An isoleucine on a β-strand of heme oxygenase (staphylobilin-producing) 1 from Staphylococcus aureus gathers a cluster of antibody heavy-chain leucines around itself. The site extends from there across an acidic stretch to a helical surface covered by the light chain. All structures and binding effects described here are computed predictions, not experimental measurements.

The target sequence is: MKFMAENRLTLTKGTAKDIIERFYTRHGIETLEGFDGMFVTQTLEQEDFDEVKILTVWKSKQAFTDWLKSDVFKAAHKHVRSKNEDESSPIINNKVITYDIGYSYMK

The starting Fv is: VH: EVQLVQSGAEVKKPGASVKVSCKASGYIFTLRQMHWVRQAPGQGLEWIGYILLALRIITYRRKFQGRVTMTADTSTSTVYMELSSLRSEDTAVYYCARLSSGFGITVIDYWGQGTLVTVSS VL: DVQVTQSPSSLSASVGDRVTITCRSSQSRRNSSELPSISWYLHKPGKAPQLLIYEVFFRASGVPDRFSGSGSGTDFTLTISSLQPEDFATYYCQQSLDGLWTFGQGTKVEIK

Predicted starting complex, target first:
């Protein structure tokens, strides 16, 4: 069954565009056999904060899990907790939510 | 530059309450989760809960619901954890701890120095 | 409540030894679609805990290469490939799910 993962970000107001632009480069995820696509969305009509959802679509849950273990994932997601980068980060909160895709259609 | 400075040690009787403070500096403290964790003598770490002021989120571990209250004073950048109806098993070092902010990554990156609370009859 | 159980509760080792600590999540049916996260912390008496590994695999900044994390599903492992004098401490695994945290009971690594 096709699989979707959502990384839901709550951001300081006015910073969604900067975060979305980081995804214009895919950093190797597009080379993975089980990767089917992604959407990076800004939630409309937010007042006090911005919300961005990073939605990735996979042929299976195993394909997503394999990505999390991959060198592609590790290279794309820096593990440095530098004070300068972390302190300037607009990210207030995040959740990773997973889905089985019961039906999909794209024209 | 980020610092979490907690209030001093406290000695309490069973049935009393204790309020531990954690003063944050070096960042915008309303935009990060502040967690509370304790360690009783000879025991492991035990999570109590967190507060995230910007989103008005307060979450307590079920074990502590009804006995714990977390509050904050934004003018002094201070978070408080109050534990009521104290028992001897509440004797512990209490830590405040800030959650990091990073793309897709959230872990504790700064801890307070700890506050020893002793509950003795 | 999800519990996280570590094994062993303590061990004795010498400098240079390979040390393996395991962590098991007692995951049951949940009413959440949120993905759980596993982290590992080092704790020495009189000091604040120190993050070693987050999201199962990733070393925190400044953590030496001798520390590695692995695992999936309900079983997770912290490995120290060659134990150093500064590594004698208590190690905790920690699970985060739905904003709720659970620490394992800890593994004390002592000098033989």
């Amino acid at each position: 069954m096709k699989f979707m993962a959502e990384n839901r970000l709550t951001l300081t107001k006015g910073t969604a565009k900067d975060i979305i632009e980081r995804f214009y480069t895919r950093h190797g995820i597009e080379t993975l056999e089980g990767f089917d696509g992604m959407f990076v969305t800004q939630t409309l009509e937010q007042e006090d904060f911005d919300e961005v959802k990073i939605l990735t679509v996979w042929k299976s849950k195993q394909a997503f899990t394999d990505w999390l273990k991959s060198d592609v994932f590790k290279a794309a997601h820096k593990h440095v907790r530098s004070k300068n980068e972390d302190e300037s980060s607009p990210i207030i909160n995040n959740k990773v939510i997973t889905y089985d895709i019961g039906y999909s259609y794209m024209k | 530059e980020v610092q979490l400075v907690q209030s001093g040690a406290e000695v309490k009787k069973p049935g009393a309450s204790v309020k531990v403070s954690c003063k944050a500096s070096g960042y915008i403290f309303t935009l990060r989760q502040m967690h509370w964790v304790r360690q009783a003598p000879g025991q492991g770490l035990e999570w109590i809960g967190y507060i995230l002021l910007a989103l008005r989120i307060i979450t307590y571990r079920r074990k502590f619901q009804g006995r714990v209250t977390m509050t904050a004073d934004t003018s002094t950048s201070t978070v408080y954890m109050e534990l009521s109806s104290l028992r001897s098993e509440d004797t512990a070092v209490y830590y405040c701890a800030r959650l990091s902010s990073g793309f897709g990554i959230t872990v504790i990156d700064y801890w307070g120095q700890g506050t020893l609370v002793t509950v003795s009859s | 409540d999800v519990q996280v159980t570590q094994s062993p509760s303590s061990l004795s080792a010498s400098v240079g030894d390979r040390v393996t600590i395991t962590c098991r999540s007692s995951q049951s049916r949940r009413n959440s679609s949120e993905l759980p996260s596993i982290s590992w912390y080092l704790h020495k008496p009189g000091k604040a805990p120190q993050l070693l590994i987050y999201e199962v695999f990733f070393r925190a900044s400044g953590v030496p290469d001798r520390f590695s994390g692995s695992g999936s599903g309900t079983d997770f492992t912290l490995t120290i490939s060659s134990l150093q004098p500064e590594d004698f401490a208590t190690y905790y695994c920690q699970q985060s799910l739905d904003g709720l945290w659970t620490f394992g009971q800890g593994t004390k690594v002592e000098i033989k």

Numbering is sequential along each chain. Antibody residues are marked heavy or light, and all others belong to the target. Each variant is compared with the incumbent, the best design so far.

Heavy S101W replaces a CDR-H3 serine that hydrogen-bonds to S89 and the I91 backbone. Predicted binding is essentially unchanged. The pose shifts and the tryptophan only grazes N94, so the serine's bonds appear dispensable or compensated elsewhere.

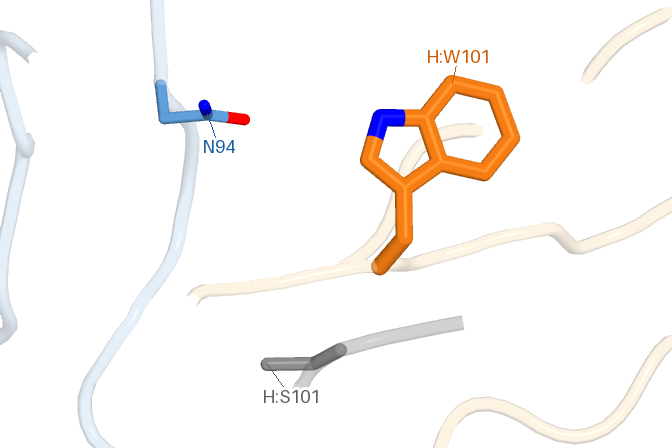
Heavy S101W near N94, with the old side chain gray, the new one orange and target residues blue. Dashes in these pictures mark polar contacts in a single prediction; only those that persist from model to model count as bonds in the text.

Heavy G104V/I105T/D109A alters CDR-H3, where the glycine brushes N7 and N94, the isoleucine rests against R81, and the aspartate lies near D86. The variant is predicted to improve binding and becomes the incumbent. The valine lightly touches N7 and H77, while the other two make no lasting contact. Relief of repulsion from D86 is a plausible cause, although no mutation is isolated.

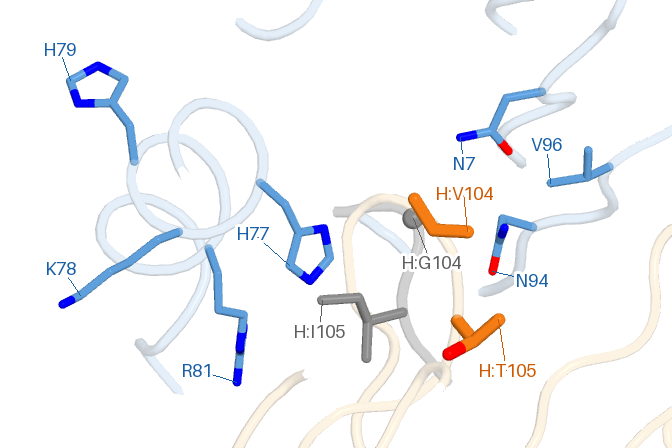
Heavy G104V/I105T with N7, H77, R81 and N94.

Heavy F103Q/V104Y changes CDR-H3 residues that skim N7, and light D98E lengthens a CDR-L3 aspartate paired with K95. Together they are expected to reduce affinity. In a shifted pose, the glutamine hydrogen-bonds to R22 and N84 and the tyrosine meets F23 and I54, but the K95 salt bridge disappears. That loss, or the burial of polar groups, may outweigh the added contacts.

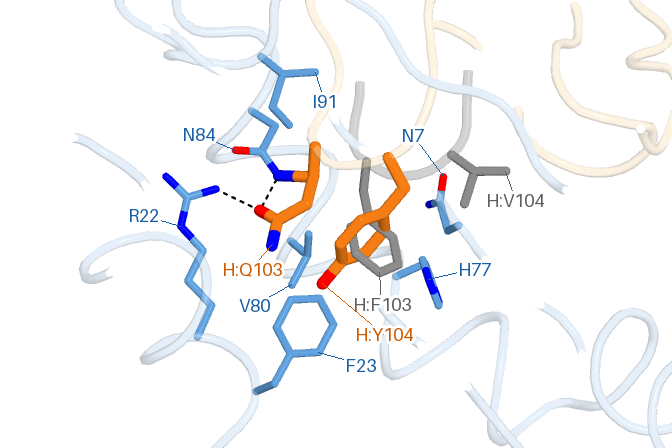
Heavy F103Q/V104Y with R22, F23, H77 and N84.

Heavy S100G removes a CDR-H3 side chain with no stable target contact. Expected affinity stays about level. The glycine is equally detached, suggesting that the target makes little demand here.

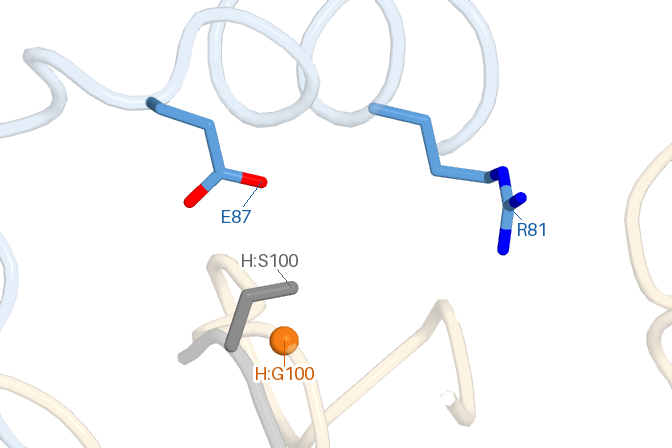
Heavy S100G with R81 and E87.

Heavy L31M/L52E replaces CDR-H1 and CDR-H2 leucines that share I92, while light Y54Q changes a framework residue without lasting contact. This variant is predicted to impair binding severely. The pose moves, the methionine keeps only T12, and the glutamate scarcely reaches I92. Exchanging hydrophobic cover of I92 for a charge probably contributes.

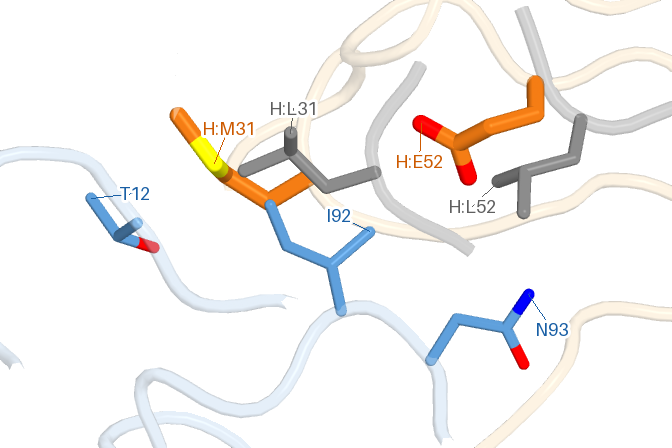
Heavy L31M/L52E with T12, I92 and N93.

Light F58I removes a CDR-L2 ring lying against F73 and K74. A slight reduction in affinity is expected. The isoleucine retains only F73 in a shifted pose, consistent with a smaller side chain covering less of the helix.

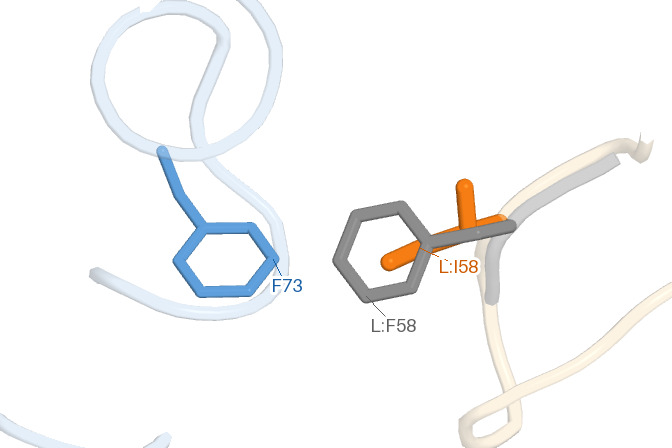
Light F58I beside F73.

Heavy R32L/A54T accompanies light Y54L in the framework. The CDR-H1 arginine hydrogen-bonds to the backbone of E87, S89 and I91, and the CDR-H2 alanine touches F49. The combination is expected to reduce affinity sharply. The pose changes, heavy L32 loses hold of the target, and the threonine only brushes F49 and I92. Leucine's side chain cannot donate hydrogen bonds, which likely explains part of the loss.

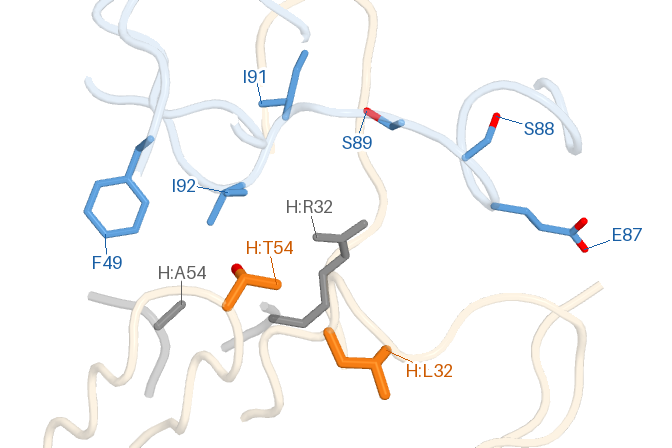
Heavy R32L/A54T with F49, E87, S89 and I91.

Heavy S100G/T106R changes CDR-H3 residues lacking stable contacts, and light F58I again replaces the ring on F73 and K74. The set is predicted to improve binding slightly and is carried forward. As the pose adjusts, the arginine lies along N94 and V96, and the isoleucine meets F73 and H77. Since neither companion helps alone, the arginine is the likely contributor, perhaps only in this combination.

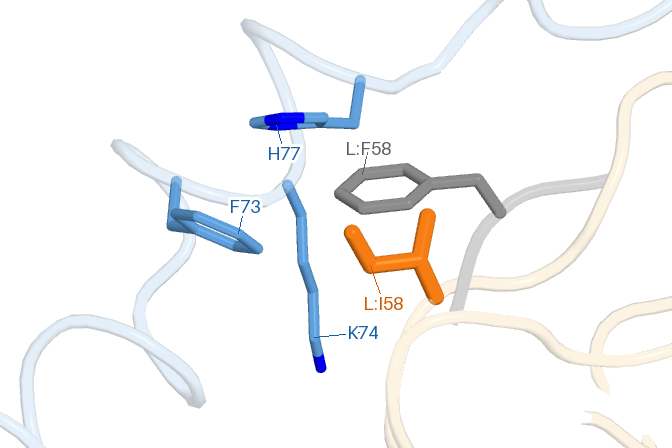
Light F58I with F73, K74 and H77.

Heavy L53P in CDR-H2 joins light L35E/W101Y in CDR-L1 and CDR-L3. Of these, only light L35 engages the target, contacting F64 and V96 and pairing with the V96 backbone. The mutations are predicted to impair binding. The glutamate preserves that pairing and adds a K61 salt bridge and a T98 hydrogen bond, but abandons F64. Lost hydrophobic packing or a loop constrained by proline could be responsible.

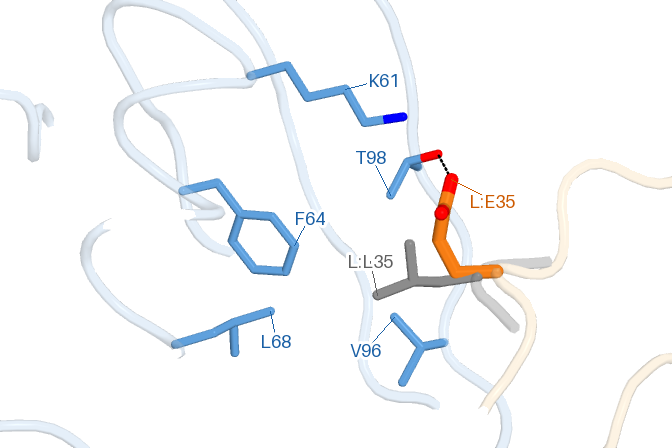
Light L35E with K61, F64, V96 and T98.

Heavy L55F enlarges a CDR-H2 leucine nestled among T10, F49 and I92. It is expected to reduce affinity. The ring keeps T10 and F49 but loses I92, and heavy Q33 no longer bonds to N93, suggesting that leucine's branched shape fits better.

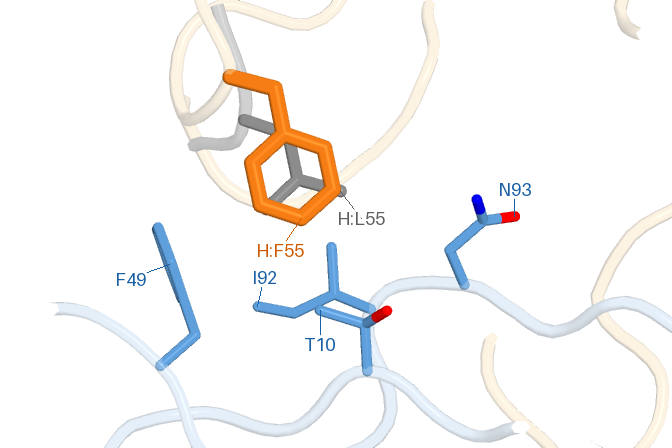
Heavy L55F with T10, F49, I92 and N93.

Heavy I28T/I57E alters unengaged CDR-H1 and CDR-H2 positions, while light I58N replaces the isoleucine on F73 and H77. Predicted binding hardly moves. The asparagine contacts F73 and K74 and hydrogen-bonds to the L68 backbone, so this position apparently tolerates a polar group.

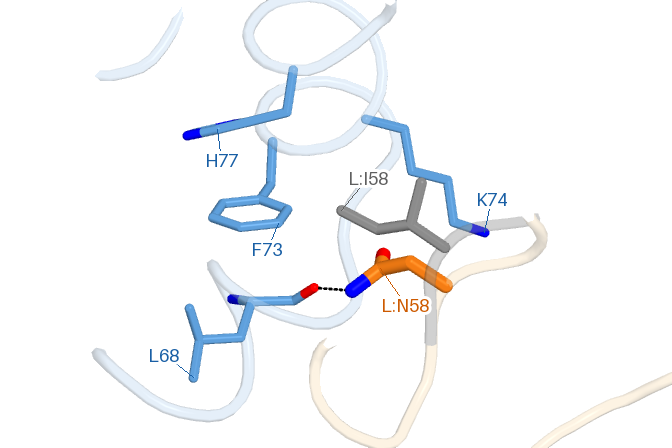
Light I58N with L68, F73, K74 and H77.

Light W101Y, now alone, exchanges a CDR-L3 aromatic that has no persistent target contact. No appreciable change in affinity is expected. The tyrosine also stays clear, which points to heavy L53P or light L35E as the source of the earlier loss.

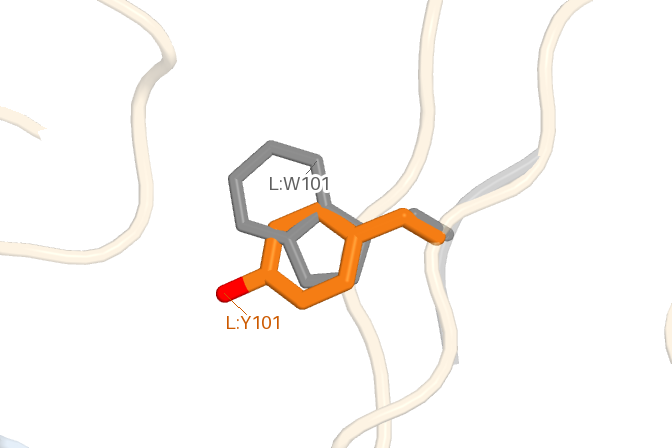
Light W101Y, with no target residue close enough to draw.

Heavy L99S replaces a CDR-H3 leucine that also lacks a steady target partner. The mutation is expected to enhance affinity and enters the incumbent. The serine makes no lasting contact either, so direct contacts do not explain the gain. The loop may settle differently, since heavy V104 now reaches V80 and heavy T105 reaches N93.

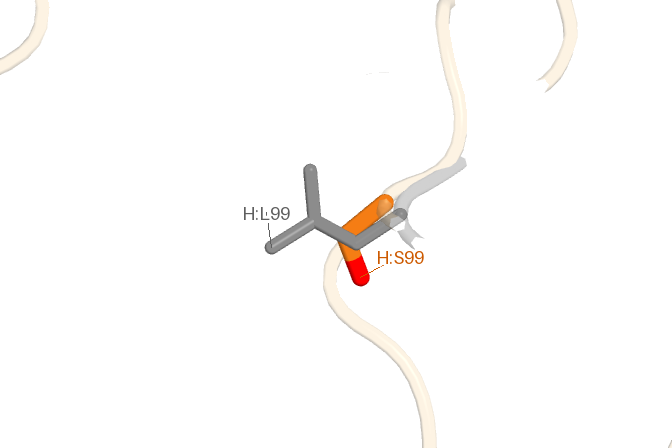
Heavy L99S, with no target residue in drawing range.

Heavy G102L adds a side chain where CDR-H3 grazes S89 and I91. Modelled affinity remains much the same. The leucine meets H79, D86 and S89, but hydrogen bonds lost from heavy R32 and light Y54 may offset this packing.

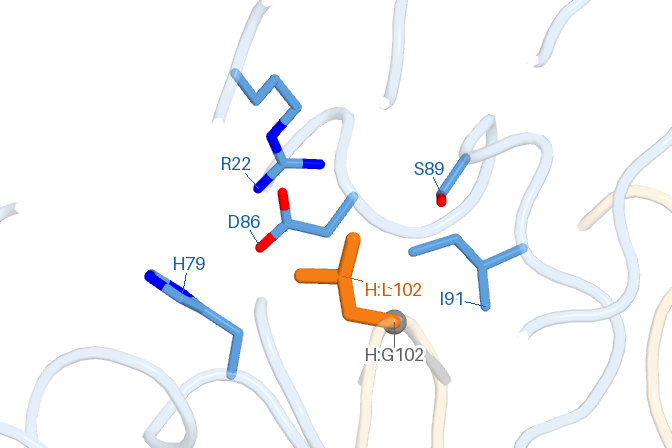
Heavy G102L with H79, D86, S89 and I91.

Heavy V107L extends a CDR-H3 valine in glancing contact with V80. The predicted effect on binding is negligible. The leucine brushes H79 instead, apparently trading one marginal contact for another.

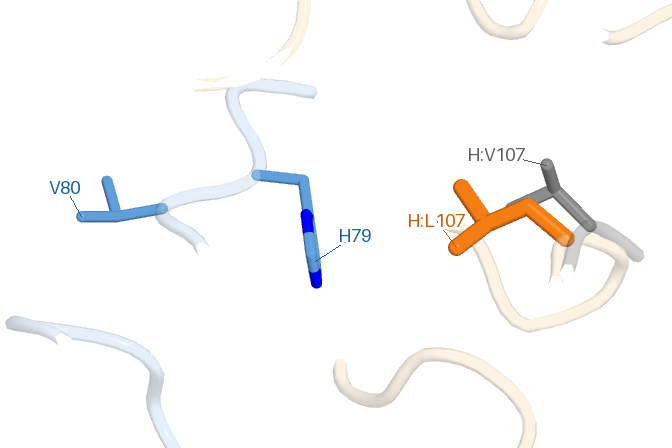
Heavy V107L with H79 and V80.

Heavy R32V/R98Y removes the arginine bonded to the D86, S89 and I91 backbone and the CDR-H3 arginine paired with E87. Alongside, light Y54F changes the tyrosine that now hydrogen-bonds to the H77 and K78 backbone. The variant is predicted to impair binding. The valine disengages, the new tyrosine leans on R81, and the phenylalanine lies against H77 and V80. Packing seems a poor substitute for these polar interactions, although their separate costs are unresolved.

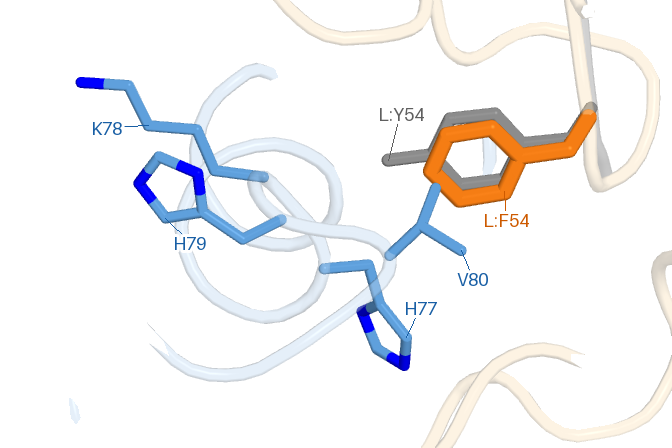
Light Y54F with H77, K78 and V80.

The best design overall carries heavy L99S/S100G/G104V/I105T/T106R/D109A and light F58I. It is predicted to bind far better than the start, with a confidently modelled interface.

Its sequence is: VH: EVQLVQSGAEVKKPGASVKVSCKASGYIFTLRQMHWVRQAPGQGLEWIGYILLALRIITYRRKFQGRVTMTADTSTSTVYMELSSLRSEDTAVYYCARSGSGFVTRVIAYWGQGTLVTVSS VL: DVQVTQSPSSLSASVGDRVTITCRSSQSRRNSSELPSISWYLHKPGKAPQLLIYEVFIRASGVPDRFSGSGSGTDFTLTISSLQPEDFATYYCQQSLDGLWTFGQGTKVEIK

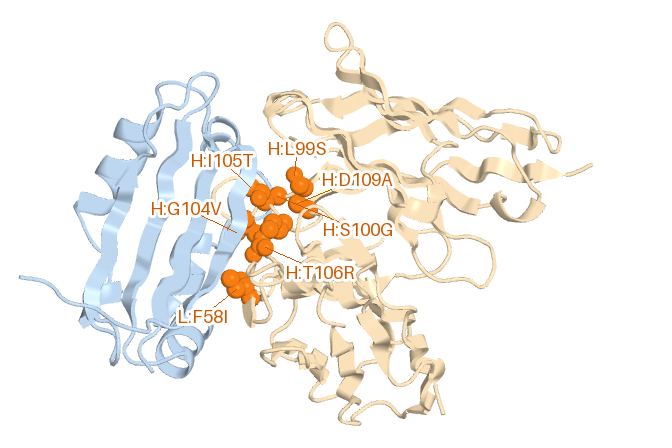
The final complex, with the target pale blue, the binder pale orange and side chains differing from the start as orange spheres.

The predictions favor leucines at heavy 31, 52 and 55 around I92, an aromatic heavy F103 against L9 and F23, and a hydrophobic light L35 on F64 and V96. They also favor hydrogen-bond donors, with heavy R32 and light Y54 facing target backbone and heavy R98 facing E87. Within CDR-H3, serine is preferred to leucine at heavy 99, while support for an uncharged heavy 109 and an arginine at heavy 106 comes only from combined mutations, as it does for most of these positions. The changes to avoid appear to be acids near D86 or the hydrophobic patches, a phenylalanine at heavy 55, and extra packing bought at the cost of the arginines' polar bonds.